# Nanobody design against NAD(P)H-quinone oxidoreductase subunit N

The target is subunit N of the NAD(P)H-quinone oxidoreductase of *Microcystis aeruginosa*, possibly just one domain of it. The site spans helices, loops and short stretches of strand.

Target sequence: MALLTTGKPFIRDLEQYGALGVYAPLEGGYEGRYQRRLRATGYNVLHITARGLGDLSAYLTGIHGVRPPHLGKKNIGREAAVGPVYFIPPIATYQLENLPPKSKGLVIWIIESFVLSSEEKQYLINLSQQEPRLKFVLELGGERYFRWQPLSKSLIAA

Starting nanobody (VHH): EVQLVESGGGVVQPGGSLRLSCAASGFTFRVSPLYWYRQAAGIERELIASIRFGGSTEYADSVKGRFTISRDNSENTMYLQMNSLRAEDTGLYYCVKPDYRYLEPGKADLVWGQGTLVTVSS

Modelled complex:
Amino acid sequence: MALLTTGKPFIRDLEQYGALGVYAPLEGGYEGRYQRRLRATGYNVLHITARGLGDLSAYLTGIHGVRPPHLGKKNIGREAAVGPVYFIPPIATYQLENLPPKSKGLVIWIIESFVLSSEEKQYLINLSQQEPRLKFVLELGGERYFRWQPLSKSLIAA
Amino acid sequence: EVQLVESGGGVVQPGGSLRLSCAASGFTFRVSPLYWYRQAAGIERELIASIRFGGSTEYADSVKGRFTISRDNSENTMYLQMNSLRAEDTGLYYCVKPDYRYLEPGKADLVWGQGTLVTVSS
């Protein structure tokens, strides 16, 4: 089945560059095929959205405390807002430390990445350079055909 | 098993410098946040510096501008460069790592080294 002939070059480029920007057709489904191919190759894949994360660096690499605004509807009062702080581990650190022994690494697939600044994209590139088992795929927009490029090329706009 | 071994403590004159080291093992060093804490006699332990995966650092106001935290991922070693030392910097200095394996509401568990003693005296 020739449908996955682009899977091998995609993975090769991801392994070479560490971070890719992708453009996917509006109809969807293509990203799921590439994510399945990544998992079949031996990667763990974490799927997140860039929208609403706040400080991306804190979410990925910082310990941050939250008071859950909604542990149930009973926690909506002012006293619940100042209740115990739940520590959320840095998601990239946590996932990497908990990879199965046979895993090739962690791919963080980020939808809605058009909201990310050039500085945030550069930060992700830098992380993938510092940790070879960490890769990123950023959905940057929609196009007629599924295509990808090194994330660094989306910064230069050349 | 996680191990954190501090070294580099000693006696130094006010205005002097020391560099502390923390040799680490038993975890994926380069992706872990790391901390320096200190404790003077009769006082609670104080977080003085932190460094994240990715390189971001934070400092307590009491040491800002004088101390620099850094890490060498190839050597699994964290450092604390301490300049312009003062008598109030005297204490035990601890290398610290958060432990995420037993996540509990209200706090993260911490793994502590044994500490290295810094004495600033004239």

Both chains are numbered sequentially, without an antibody numbering scheme. The target site mixes nonpolar residues, including Ile63, Pro89, Pro90, Leu96, Leu127 and Leu134, with polar Thr61 and Thr93 and acidic Glu97 and Glu131. All three CDR loops of the binder touch it.

Every structure and outcome here is a computed prediction, with no measurement behind it. Each mutant is built on and compared with the reference, the best design so far, which is initially the starting nanobody.

## 1. Pro105 to Lys

Changing Pro105 to Lys in CDR3 leaves predicted binding about the same. The proline rests against target Tyr86, whereas the lysine finds no lasting partner. Elsewhere, binder Tyr35 and Tyr37 reach target Val66 and Pro68, which may offset this and other losses. The reference keeps proline.

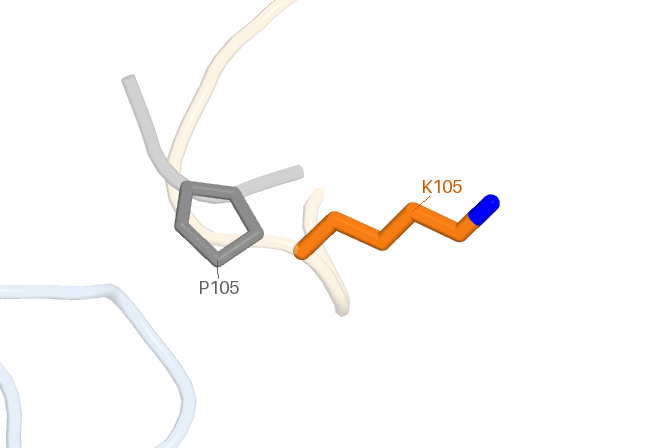
Pro105 to Lys, with the old binder laid onto the new pose, the old side chain gray and the new one orange; target residues, blue in close-ups, are too distant to appear here. Dashes in these pictures mark polar contacts in a single prediction; only those that persist from model to model count as bonds in the text.

## 2. Thr28 to Tyr

With Thr28 to Tyr in CDR1, the mutant comes out ahead in the prediction. Threonine only grazes target Glu97. Tyrosine lies against target Leu96, Glu97 and Glu131 and hydrogen-bonds to Glu131. Its ring probably spans a gap that threonine cannot, covering nonpolar surface while bringing a hydroxyl to the carboxylate. This mutant becomes the reference.

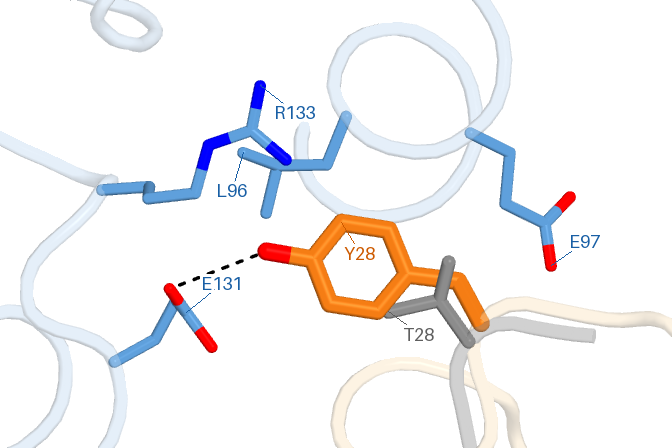
Thr28 to Tyr, with target Leu96, Glu97, Glu131 and Arg133.

## 3. Ser32 to Thr

Predicted binding is weaker for Ser32 to Thr in CDR1. Both side chains make only glancing contact with target Thr93 and Glu97, so the direct contacts do not explain the result. The extra methyl may disturb the neighbouring loops, as target Ile63 trades binder Pro98 for Pro33 and Tyr35. Serine stays.

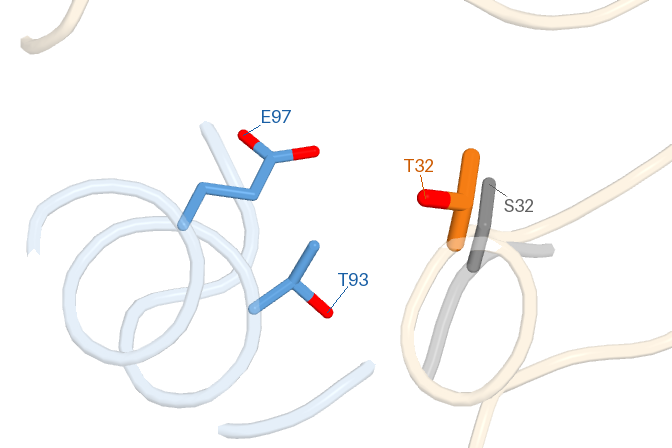
Ser32 to Thr, beside target Thr93 and Glu97.

## 4. Arg52 to Lys

The CDR2 mutation Arg52 to Lys comes out behind in the prediction. Both residues touch target Gly62, but only arginine hydrogen-bonds to target Ser57. Since the charge is unchanged, the reach and bonding geometry of the guanidinium group are the likely difference. Arginine is retained.

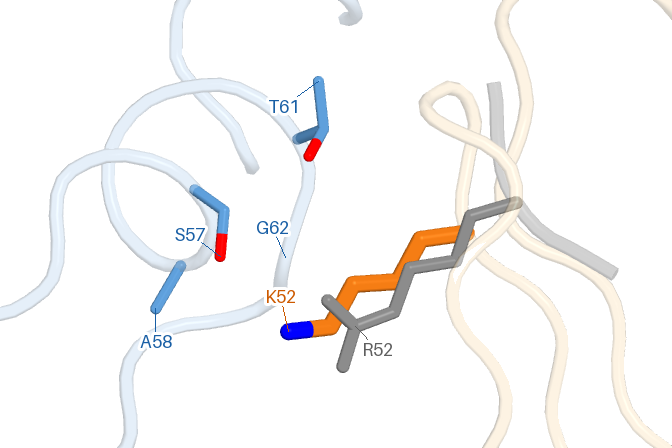
Arg52 to Lys, with target Ser57, Ala58, Thr61 and Gly62.

## 5. Val31 to Ile

Val31 to Ile, in CDR1, weakens predicted binding. Isoleucine keeps the backbone hydrogen bond to target Thr93 and the packing against Thr93 and Leu96, and also reaches target Glu131. Binder Arg30, however, stops packing against that glutamate, suggesting that the larger side chain crowds its neighbour. The mutation is dropped.

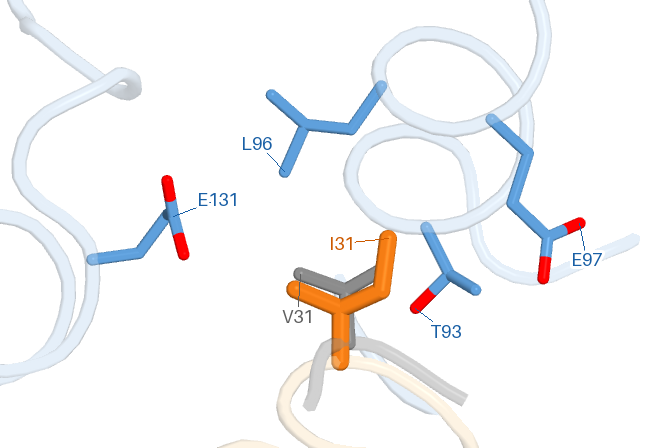
Val31 to Ile, among target Thr93, Leu96, Glu97 and Glu131.

## 6. Ser56 to Gly

The prediction is essentially level for Ser56 to Gly in CDR2. Neither residue holds a contact with the target, so removing the side chain probably costs little. Contacts elsewhere rearrange without net benefit, and the reference stands.

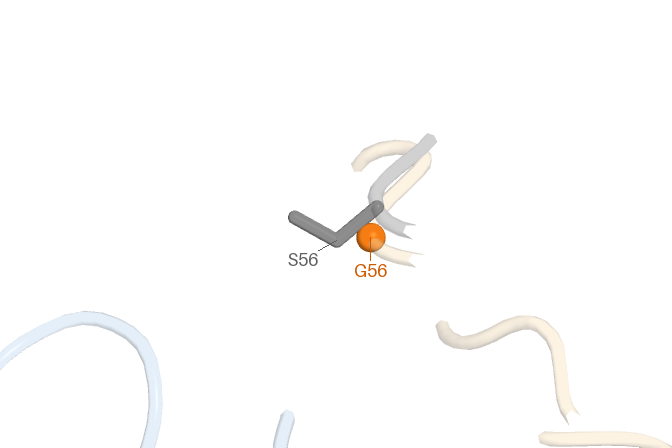
Ser56 to Gly, with no target residue near enough to show.

## 7. Gly106 to Ser

Mutating Gly106 to Ser in CDR3 makes little difference to predicted binding. In the reference, glycine only brushes target Val85 and Phe87, and serine has no persistent contact. The loop appears to accept a small side chain without making use of it. Glycine remains.

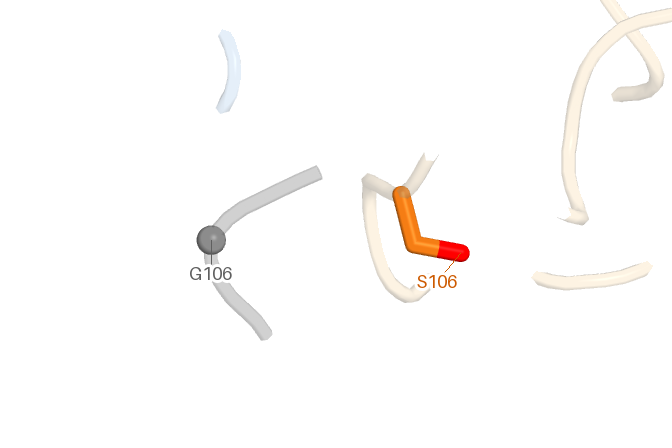
Gly106 to Ser, with the old binder laid onto the new pose and no target residue close enough to draw.

## 8. Phe53 to Val

Phe53 to Val in CDR2 comes out far behind in the prediction. The phenylalanine ring sits among target Thr61, Leu96, Leu127, Glu131 and Leu134. The mutant cannot be placed reliably on the target, so its contacts are uncertain. Valine is presumably too short to fill this leucine-rich patch, depriving the binder of an anchor. Phenylalanine is kept.

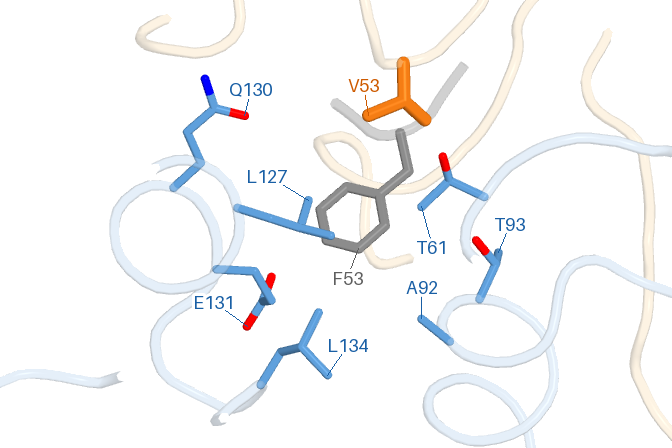
Phe53 to Val, with target residues including Thr61, Leu127, Glu131 and Leu134.

## 9. Glu104 to Gly and Pro105 to Val

Together, Glu104 to Gly and Pro105 to Val in CDR3 roughly match the reference in the prediction. Glu104 has no stable partner, and glycine only skims target Tyr86 and Phe87. Valine takes over proline's contact with Tyr86, so one small nonpolar residue seems to stand in for another. Neither mutation is carried forward from this mutant.

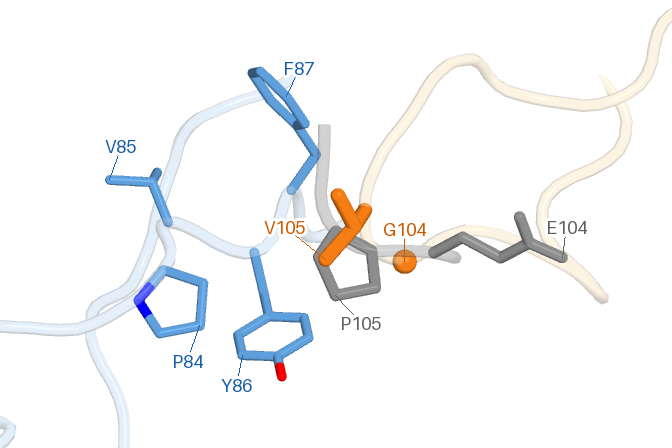
Glu104 to Gly and Pro105 to Val, with target Pro84, Val85, Tyr86 and Phe87.

## 10. Pro33 to Leu

Predicted binding is stronger with Pro33 to Leu in CDR1. Proline touches target Pro90, while leucine reaches target Gly62 and Ile63. Binder Ser32 gains a hydrogen bond to target Glu97, and binder Arg52 settles against target Ala58 and Thr61, although some other contacts lapse. Leucine's nonpolar tip may fit the Ile63 loop better and help seat CDR2 alongside it. This is the new reference.

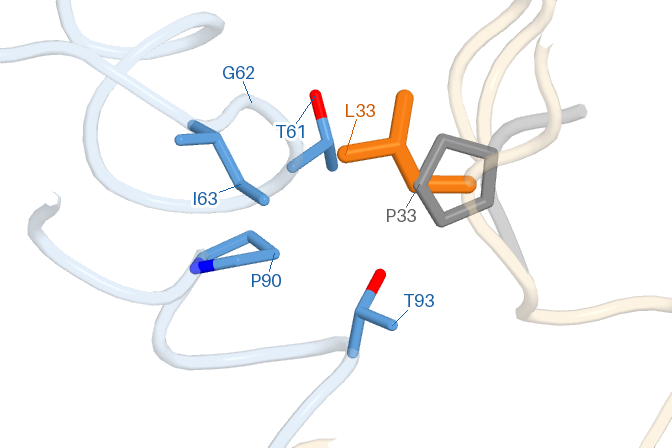
Pro33 to Leu, with target Thr61, Gly62, Ile63, Pro90 and Thr93.

## 11. Leu33 to Ile

Leu33 to Ile puts the mutant behind in the prediction. Isoleucine still touches target Gly62 and Ile63 and adds Pro90, but binder Arg52 loses its hydrogen bond to target Ser57 and its packing against Ala58. Branching nearer the backbone may alter how the loops sit, so an added local contact need not help overall. Leucine stays.

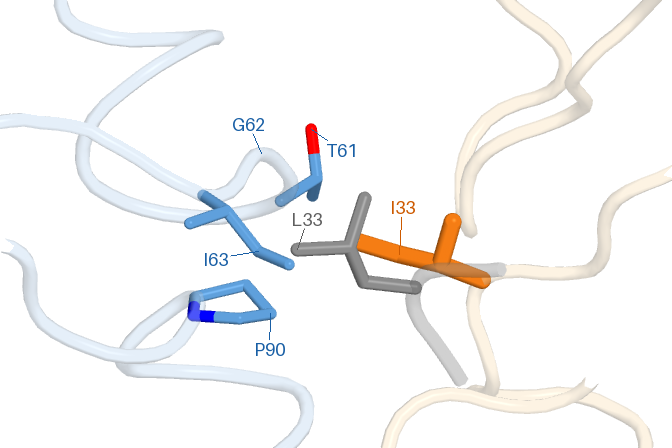
Leu33 to Ile, with target Thr61, Gly62, Ile63 and Pro90.

## 12. Ser32 to Ala and Glu104 to Gly

Combining Ser32 to Ala in CDR1 with Glu104 to Gly in CDR3 makes predicted binding slightly stronger. Alanine gives up serine's hydrogen bond to target Glu97 and only grazes Thr93 and Glu97. Glycine lightly touches target Val85, where glutamate has no lasting contact. These contacts do not account for the small gain, and neither mutation can be credited alone. Both enter the reference.

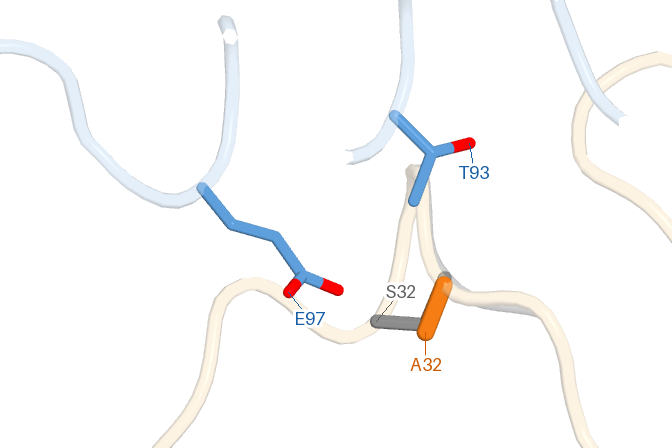
Ser32 to Ala, beside target Thr93 and Glu97.

## 13. Pro98 to Arg and Pro105 to Met

With Pro98 to Arg and Pro105 to Met in CDR3, predicted binding is weaker. Pro98 rests on target Ile63, and Pro105 on target Pro84 and Tyr86. Arginine merely brushes target Ile63, Phe87 and Glu97, and methionine finds no steady partner. New framework contacts, including a salt bridge from binder Glu44 to target Lys74, do not compensate. Lost packing or loop stiffness at either position could be responsible, and both prolines are kept.

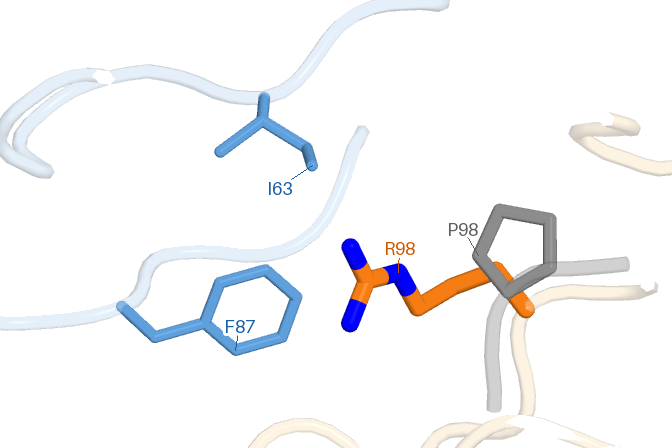
Pro98 to Arg, with target Ile63 and Phe87.

## 14. Tyr28 to Thr and Leu33 to Gly

The CDR1 pair Tyr28 to Thr and Leu33 to Gly comes out far behind in the prediction. Threonine loses tyrosine's packing and its hydrogen bond to target Glu131, and just skims target Arg133. Glycine keeps only a trace of leucine's contact with target Ile63. The binder shifts, bringing its Arg30 near the like-charged Arg133. Mutant 2 suggests that losing tyrosine contributes, but glycine's share is not isolated. The reference is unchanged.

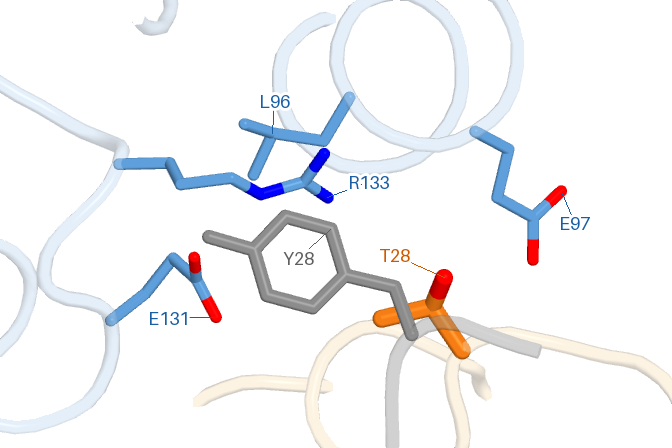
Tyr28 to Thr, with target Leu96, Glu97, Glu131 and Arg133.

## The resulting design

The best design is mutant 12, which carries Thr28 to Tyr, Ser32 to Ala, Pro33 to Leu and Glu104 to Gly. It comes out far ahead of the starting nanobody in the prediction, and its interface is modelled with confidence.

Final sequence: EVQLVESGGGVVQPGGSLRLSCAASGFYFRVALLYWYRQAAGIERELIASIRFGGSTEYADSVKGRFTISRDNSENTMYLQMNSLRAEDTGLYYCVKPDYRYLGPGKADLVWGQGTLVTVSS

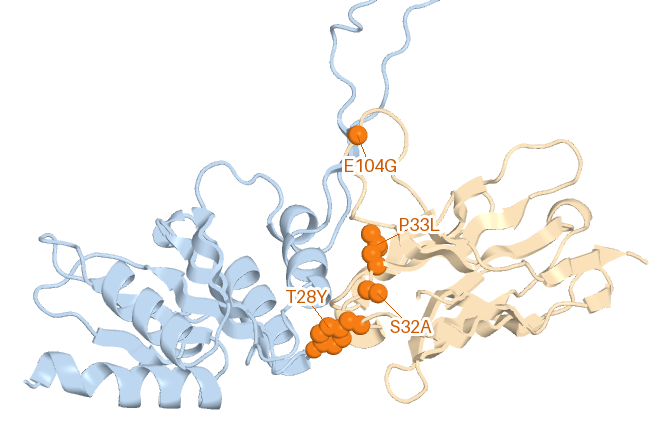
The final complex, with the target pale blue, the binder pale orange and the side chains that differ from the start as orange spheres.

## What this target wants from a binder

The predictions favor aromatic side chains around target Leu96 and Glu131. Binder Phe53 covers the leucine-rich patch, and Tyr28 combines packing with a hydrogen bond to Glu131. Nearby, binder Arg30 forms a salt bridge with Glu131, and Val31 makes a backbone hydrogen bond to target Thr93. Along target Ala58 to Ile63, the favored residues are leucine at binder position 33 and arginine at 52.

CDR3 supplies mostly ring packing, with Pro98 and Tyr100 against target Ile63 and Pro105 against target Pro84 and Tyr86. Binder Lys97 also forms a salt bridge with target Glu97. The roles of Arg30, Lys97 and Tyr100 rest on modelled contacts alone, as no mutant tests them. Binder positions 56 and 104 to 106 tolerate some change, and position 32 does best with alanine or serine.

The predictions argue against shrinking the aromatics at 28 and 53, or replacing Pro98 and Pro105 together with long, flexible residues. They also disfavor the seemingly conservative Ile31, Thr32, Ile33 and Lys52, which suggests that at these binder positions side-chain shape matters even when the chemical class is preserved.